Designing an antibody Fv against a ChrR-like cupin

A glutamate near the end of a helix marks this site on the target, a ChrR-like cupin domain-containing protein. Another glutamate sits beside it, and earlier turns of the helix present a hydrophobic face. The binder is an antibody Fv.

Target sequence: MTHPEAIHFGENDLPFIDIGDGSQLKVLQLKRGEGLWIIENIFQAGYEVDKHKHTGPVWGYTSAGAWKYKEYDYVNRAGSFLYEPAGSVHTLQCVENNTRVWFQMYGSNINLDADDNITSIVDGQLTLDFYLAMCEEQGLPRPNVLVE

Starting design: VH: QVQLQQSDAELVKPGASVKISCKASGYTSTKTKMHWAKQKPEQGLEWIGYIRPSTGETKYNEKFKGKATLTADKSSSTAYMQLNSLTSEDSAVYFCKRGFHRHWGQGTTLTVSS VL: DIQMTQSPASLSVSVGETVTITCRASENIDFMLAWYQQKQGKSPQLLVYAASMKGDGVPSRFSGSGSGTQYSLKINSLQSEDFGSYYCQHFGKTSQTFGGGTRLEIK

Structure prediction before any mutation:
């Protein structure tokens, strides 16, 4: 009987893709049966994610920089732990260059317009497909993302 | 910030060839594809093809095979598109762009007239 | 090659109205679609990538949506600077195809 082994990615084992003016995305893991997706972002000041609702819980850990939700006064800085319950709604705003955030997410992000109409739904599979396509476009090695 | 600077407008005679340049600055990765598109007056955009400057890899829209030839000079961060056997149907504005990214060249107007 | 059918080809509307432009792909393109705005005499500018992700600095009145073969760009409460042409583009496969475009004119 063999044990499952821990899987480790060092900083450079998976590439970051450029998603706009120095902001970047890396996909670390997708578990389809659980609806789990784990990503890492590097955001530049002024980067925004439109108002969106999470269908499942989200955990965020900030390793550098500063970012916030427009709806709240707190600012996520290095060492900040963030929990976003299922059903939470917010608008992400990056405050400092080279802000680095790790996210563990379940389910989907439902993007909303100003009148709270659904404009799109983003899940882990869409994000993985985009990440892989952009690796090819940007001439990066095809990443060995954990996919189950 | 990335800037793509294209060569100036060209006026040429039918049957000639022309070479349009696109110089990249600010973002210097030669691994990212450079795409080209054609737009005739009051018409839509057509994808011509791409080149990956780092390897010389190209891919062409079938419609433009034999018409367009894509090359790149890594040392100058410049991509080129040569158009051969020009006819009035080749009169258009030609754009370079990085993938579907937000960075487009300013366009190069080609006029083919006798 | 994947064909992109964009509609309408043109639209006359007033400032303050809401507009929806659609693109239909000949096969599933898995959200690999971008939207561009082009002002007269200018280069196209990215509005939306991956079907729904807004580009940097794009006003909140623009939104992209869709899945599979059917995609839309919505512009809420049009501003005078929004008139011009709009294009969708499929990317990330062996071919890349633009939609036929939509010319948005002031009524």
């Amino acid at each position: 009987m063999t044990h499952p082994e821990a899987i480790h990615f060092g900083e450079n084992d998976l590439p970051f893709i450029d998603i706009g003016d120095g902001s970047q995305l890396k996909v670390l893991q997708l578990k389809r049966g659980e609806g789990l997706w784990i990503i890492e972002n590097i955001f530049q000041a002024g980067y925004e994610v439109d108002k969106h609702k999470h269908t499942g819980p989200v955990w965020g850990y900030t390793s550098a920089g500063a970012w916030k939700y427009k709806e709240y006064d707190y600012v996520n800085r290095a060492g900040s732990f963030l929990y976003e319950p299922a059903g939470s709604v917010h608008t992400l705003q990056c405050v400092e260059n080279n802000t680095r955030v790790w996210f563990q997410m379940y389910g989907s992000n439902i993007n909303l317009d100003a009148d709270d109409n659904i404009t799109s739904i983003v899940d882990g599979q869409l994000t993985l497909d985009f990440y892989l396509a952009m690796c090819e476009e940007q001439g990066l090695p095809r990443p060995n993302v954990l996919v189950e | 910030q990335v800037q793509l600077q294209q060569s100036d407008a060209e006026l040429v005679k039918p049957g000639a060839s022309v070479k349009i340049s696109c110089k990249a600055s600010g973002y210097t990765s030669t691994k990212t594809k450079m795409h080209w598109a054609k737009q005739k007056p009051e018409q839509g955009l057509e994808w011509i093809g791409y080149i990956r400057p780092s390897t010389g890899e190209t891919k062409y829209n079938e419609k433009f095979k034999g018409k367009a030839t894509l090359t790149a000079d890594k040392s100058s961060s410049t991509a080129y598109m040569q158009l051969n056997s020009l006819t009035s149907e080749d009169s258009a504005v030609y754009f370079c762009k990085r993938g579907f990214h937000r960075h487009w060249g300013q366009g190069t107007t080609l006029t083919v007239s006798s | 090659d994947i064909q992109m059918t964009q509609s309408p080809a043109s639209l006359s509307v007033s400032v303050g109205e809401t507009v929806t432009i659609t693109c239909r792909a000949s096969e599933n393109i898995d959200f690999m679609l971008a939207w561009y705005q082009q002002k007269q005499g200018k280069s196209p500018q990215l509005l939306v990538y991956a079907a729904s992700m807004k580009g940097d600095g794009v006003p909140s009145r623009f939104s992209g949506s869709g899945s599979g073969t059917q995609y839309s760009l919505k512009i809420n409460s049009l501003q005078s600077e929004d008139f011009g042409s709009y294009y969708c583009q499929h990317f990330g496969k062996t071919s890349q195809t633009f939609g036929g475009g939509t010319r948005l004119e002031i009524k």

Every structure described here is a computed model, and every binding outcome is a prediction drawn from such models, not a measurement. Numbering is sequential along each chain, and binder residues are labeled heavy or light.

That glutamate is target Glu137. In the starting design it is met by heavy Lys33, His35, Arg52 and Gly99, and the lysine and arginine also form salt bridges with target Glu136. Heavy Phe100 and light Tyr49 and Ala50 lie against target Phe130. Each variant is built on the working design, the best so far, and compared with it.

Heavy Lys33His, in CDR-H1, is predicted to bind far more weakly. The lysine pairs with target Glu136, lies along Glu137 and shares a backbone hydrogen bond with it. With histidine, no reliable bound arrangement emerges. A shorter, mostly neutral ring is probably a poor substitute beside these acids, and the lysine stays.

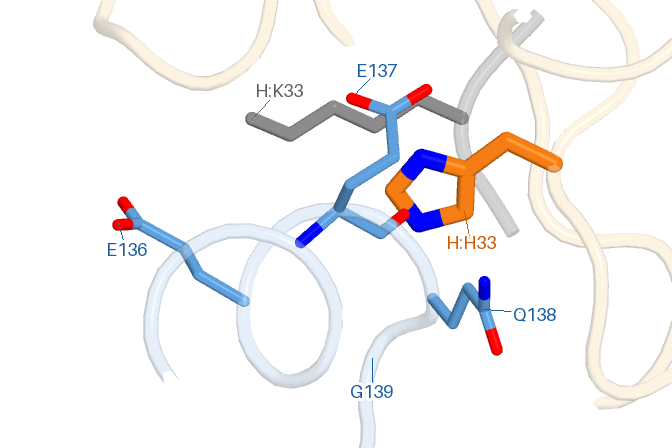
Heavy Lys33His, with the old side chain in gray, the new one in orange, and target Glu136, Glu137, Gln138 and Gly139 in blue. These views use one predicted model apiece and draw its polar contacts as dashes; the description keeps to bonds found in a majority of the models.

Heavy Arg52Tyr + light Tyr49Ser is expected to be a much weaker binder and is dropped. The arginine, in CDR-H2, adds hydrogen bonds with the backbone of target Glu136 and Glu137 to its salt bridge, while the framework tyrosine rests on target Phe130. The variant cannot be placed on the target with confidence, and either the lost charge or the lost packing could be responsible.

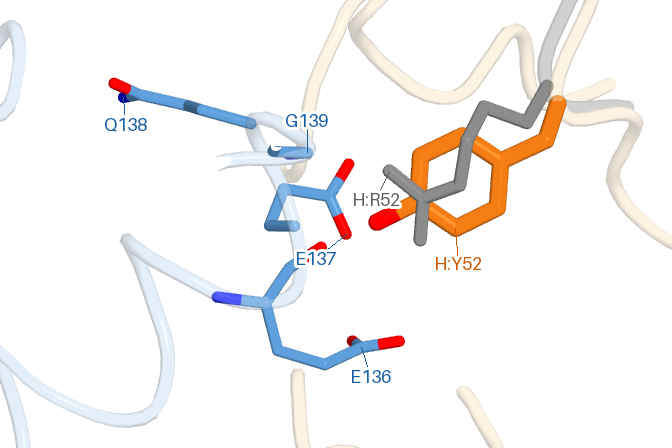
Heavy Arg52Tyr, laid onto the earlier design's pose, near target Glu136, Glu137, Gln138 and Gly139.

With heavy His35Tyr, in CDR-H1, the Fv is predicted to bind more weakly. Tyrosine still hydrogen bonds to target Glu137 and now also presses against it, and light Asp56 comes to touch target Asp21. However, heavy Lys33 loses its backbone hydrogen bond to Glu137, which suggests that the larger ring disturbs the fit around the glutamate. Histidine is retained.

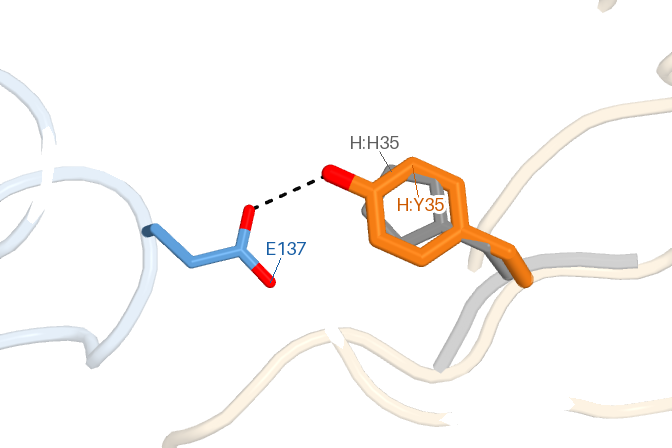
Heavy His35Tyr beside target Glu137.

Heavy Arg52Asn + light Tyr49Leu is expected to be a weaker binder. Asparagine makes no lasting contact in place of the arginine's bonds, whereas leucine still meets target Phe130 and reaches Ile19. The Fv shifts, gaining packing on target Glu137, Asp21 and Ile19 and losing it on Thr119. The gains apparently fail to offset the losses, and neither mutation is kept.

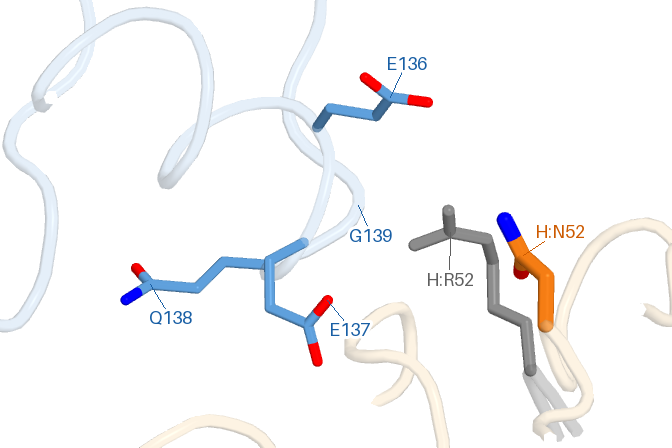
Heavy Arg52Asn with target Glu136, Glu137, Gln138 and Gly139.

Heavy Phe100Leu, in CDR-H3, is predicted to bind about as tightly as the working design. Leucine covers target Phe130 and Met134 as phenylalanine does, and heavy Arg102 picks up a salt bridge with target Asp21. This hydrophobic patch seems to accept an aliphatic side chain as readily as a ring. The working design is unchanged.

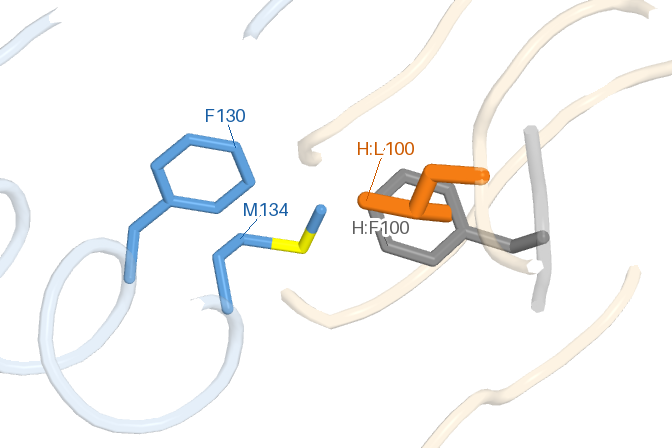
Heavy Phe100Leu against target Phe130 and Met134.

The variant heavy Arg52Lys is predicted to bind far more weakly, and its model has no dependable pose. Lysine preserves the positive charge, so charge alone appears insufficient. The flat guanidinium group of arginine can donate hydrogen bonds in several directions, which plausibly lets it hold the target backbone and the Glu136 carboxylate together. Arginine stays.

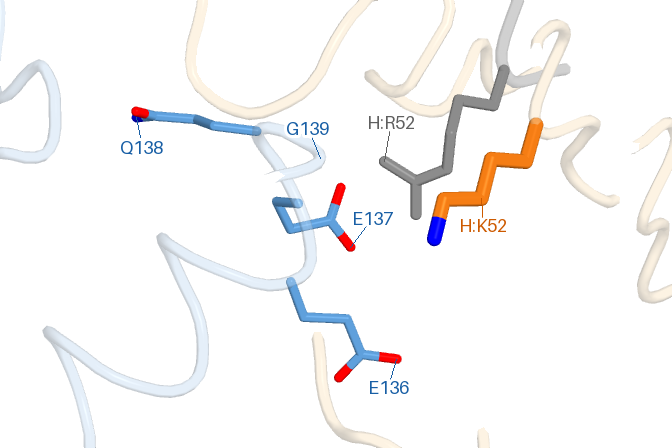
Heavy Arg52Lys near target Glu136, Glu137, Gln138 and Gly139.

Heavy Lys33His + heavy Arg52Lys is expected to be a far weaker binder and is set aside. It replaces both original salt-bridge partners of target Glu136. As with each mutation alone, no trustworthy complex forms in the model, so neither shows any sign of compensating for the other.

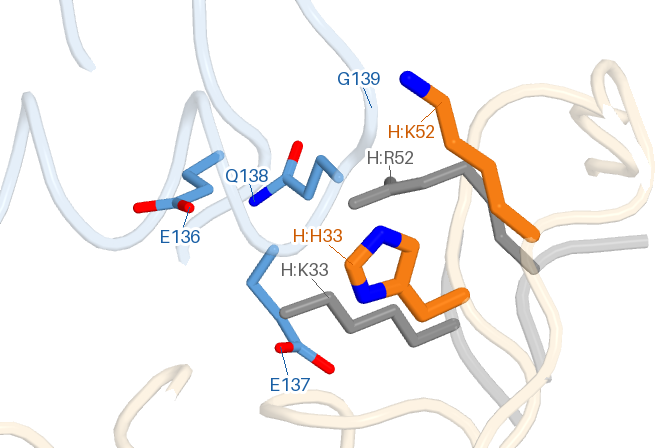
Heavy Lys33His + heavy Arg52Lys with target Glu136, Glu137, Gln138 and Gly139.

Carrying heavy Thr32Tyr + light Tyr49Phe, the Fv is predicted to bind more weakly. The CDR-H1 threonine only grazes target Glu137 and Gln138, and its replacement settles against Gln138. Light Phe49 lacks only the tyrosine hydroxyl, yet no longer stays in contact with target Phe130. The two effects cannot be separated, and both mutations are discarded.

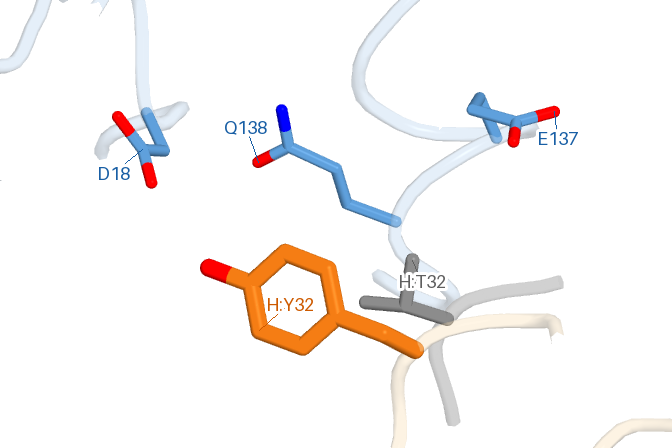
Heavy Thr32Tyr with target Asp18, Glu137 and Gln138.

Light Lys54Leu, in CDR-L2, is expected to be a weaker binder. Lysine forms a salt bridge with Asp50 in a target loop, which uncharged leucine merely brushes. Heavy Arg52 also loses its hydrogen bond to the backbone of target Glu137. The missing charge pair is the simplest explanation, and the lysine remains.

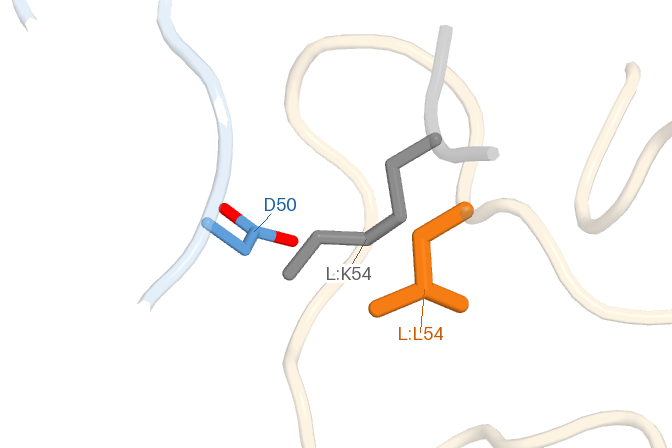
Light Lys54Leu beside target Asp50.

Heavy Arg52Asn on its own is predicted to bind far more weakly and is rejected. The short amide has no steady hold on the target, and new packing by heavy His35 on target Glu137 and light Asp56 on target Asp21 does not make up for it. The penalty is smaller when light Tyr49Leu accompanies this mutation, so that leucine may help in the shifted pose.

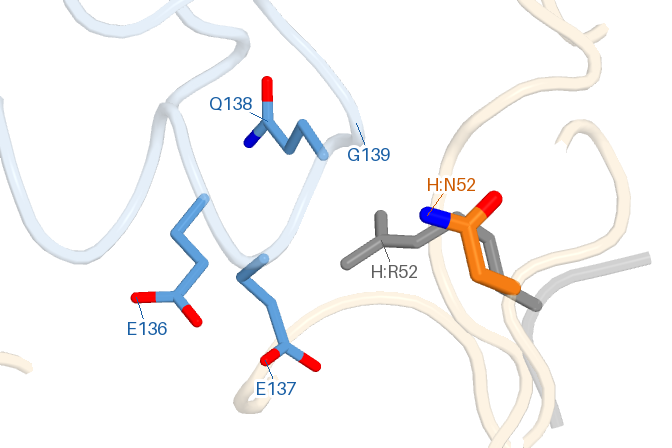
Heavy Arg52Asn near target Glu136, Glu137, Gln138 and Gly139.

Heavy Gly99Asn, in CDR-H3, is predicted to bind more tightly. Glycine can offer target Glu137 only a backbone hydrogen bond, whereas asparagine both hydrogen bonds to the glutamate and fits against it. An amide is a good donor for a carboxylate, and it likely encloses this one more fully. This variant becomes the working design.

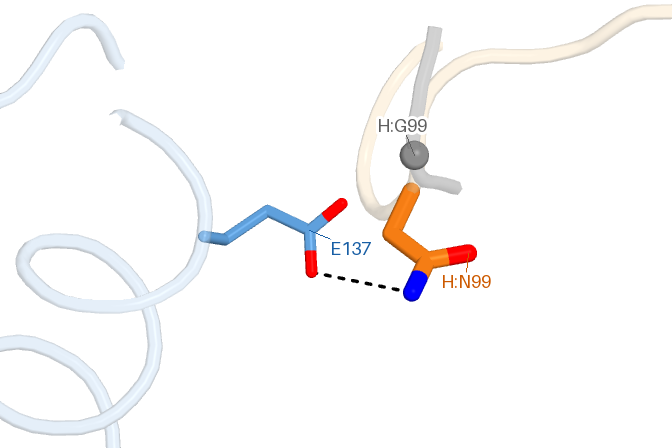
Heavy Gly99Asn beside target Glu137.

With heavy His35Ala, the Fv is expected to be a weaker binder. The hydrogen bond to target Glu137 disappears with the ring. Heavy Thr32 also loses the packing it now has on target Gln138, and heavy Phe100 leaves target Phe130, so the histidine may help seat the neighboring loops. It stays in place.

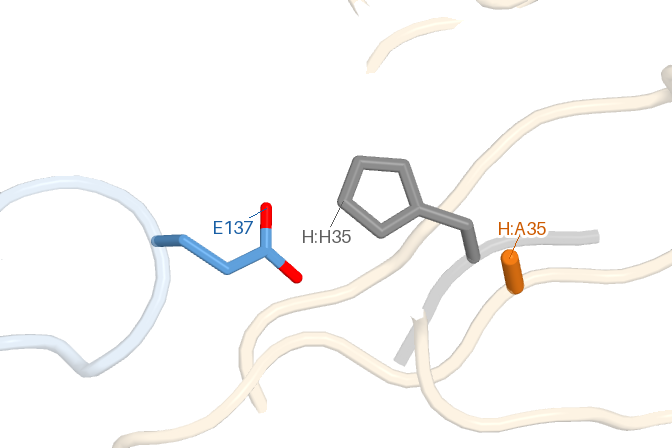
Heavy His35Ala beside target Glu137.

Heavy Phe100Leu + light Asp30Arg is expected to be a stronger binder, and both mutations are carried forward. Leucine preserves the contacts with target Phe130 and Met134. In CDR-L1, an aspartate with no steady partner gives way to an arginine that forms a salt bridge with target Asp129. Heavy Lys33 gains a salt bridge with target Glu137, while light Met32 and Phe91 meet target Phe130 and Met134, respectively. Since the leucine alone changes little in the starting design, the charge reversal is the likelier cause, although it is not tested separately.

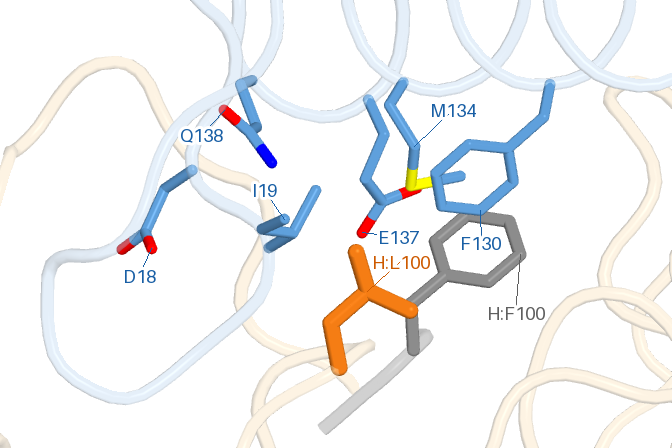
Heavy Phe100Leu among target Asp18, Ile19, Phe130, Met134, Glu137 and Gln138.

Heavy Thr32Leu is predicted to bind much more weakly. Both side chains rest on target Gln138, so that contact does not explain the result. Next door, heavy Lys33 loses its backbone hydrogen bond with target Glu137, suggesting that the bulkier residue unsettles CDR-H1. Threonine is kept.

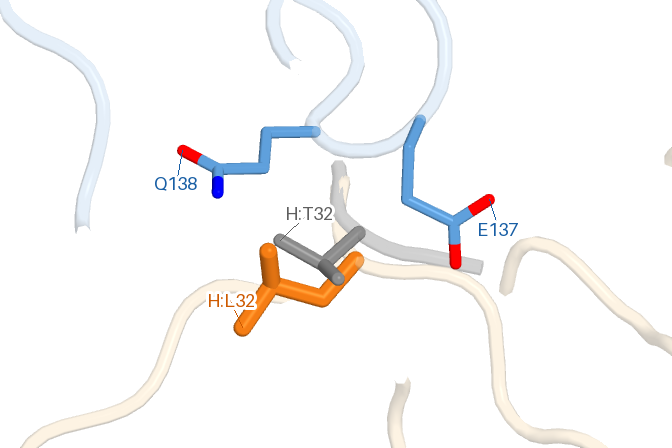
Heavy Thr32Leu with target Glu137 and Gln138.

The CDR-L1 variant light Phe31Leu is predicted to bind more tightly and becomes the working design. Leucine keeps the contact with target Leu126. Around it, light Arg30 now touches target Leu126, light Met32 touches target Asp129, and light Gly66 makes a backbone hydrogen bond with target Thr119 as light Ser63 loses contact there. The smaller side chain may let the light chain sit more snugly.

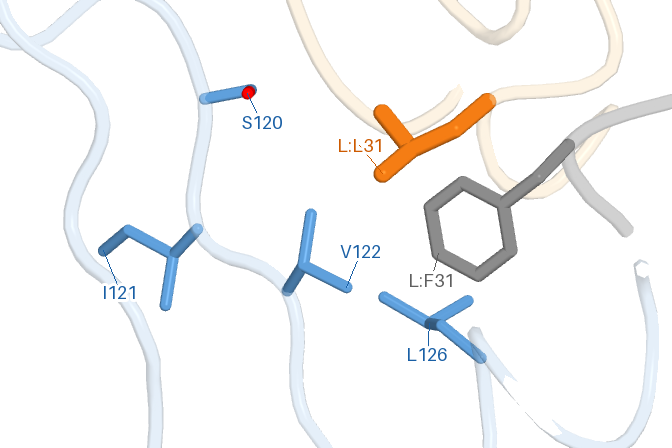
Light Phe31Leu with target Ser120, Ile121, Val122 and Leu126.

Heavy Lys31Asn + light Asp56Pro is expected to leave binding essentially unchanged. In CDR-H1, asparagine lies against target Gly139 as lysine does. In CDR-L2, proline still touches target Asp21 and removes a close approach of negative charges. The contacts do not explain why this relief brings no net gain, and the pair is not adopted.

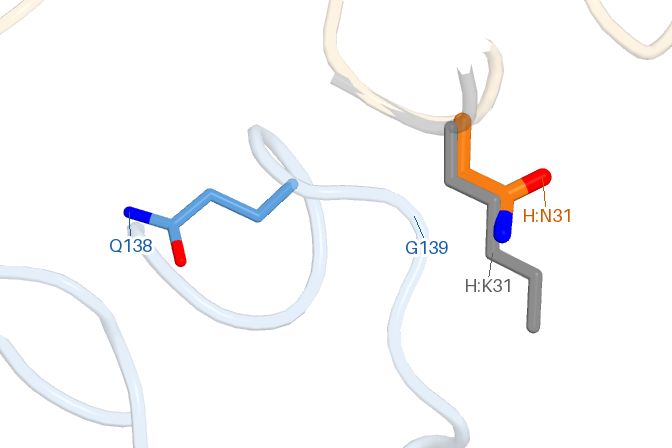
Heavy Lys31Asn beside target Gln138 and Gly139.

The best design overall carries heavy Gly99Asn + heavy Phe100Leu + light Asp30Arg + light Phe31Leu. It is predicted to bind far more tightly than the starting design, with a confidently modeled interface.

Final design: VH: QVQLQQSDAELVKPGASVKISCKASGYTSTKTKMHWAKQKPEQGLEWIGYIRPSTGETKYNEKFKGKATLTADKSSSTAYMQLNSLTSEDSAVYFCKRNLHRHWGQGTTLTVSS VL: DIQMTQSPASLSVSVGETVTITCRASENIRLMLAWYQQKQGKSPQLLVYAASMKGDGVPSRFSGSGSGTQYSLKINSLQSEDFGSYYCQHFGKTSQTFGGGTRLEIK

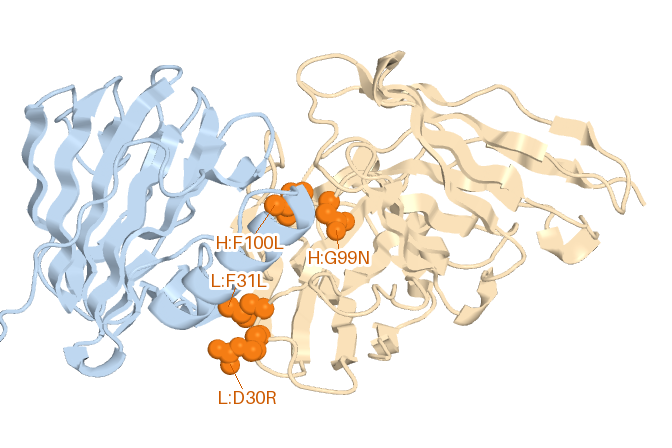
The whole final complex, with the target in pale blue, the binder in pale orange and the side chains that differ from the start as orange spheres.

The predictions favor a binder that surrounds target Glu136 and Glu137 with positive charge and hydrogen bond donors: lysine at heavy 33, histidine at heavy 35, asparagine at heavy 99 and specifically arginine at heavy 52. They also favor basic partners for outlying acids, with light Lys54 facing target Asp50 and probably light Arg30 facing target Asp129.

Along the hydrophobic face of the helix, moderate size appears sufficient. Leucine is preferred to phenylalanine at light 31, against target Leu126, and either serves at heavy 100, against target Met134. Light Tyr49 remains on target Phe130, though its own contribution is unresolved. The predictions argue against stripping the acids of their partners and against adding bulk at heavy 32 or 35, where a larger side chain can keep its own contact while the backbone hydrogen bond between heavy Lys33 and target Glu137 is lost.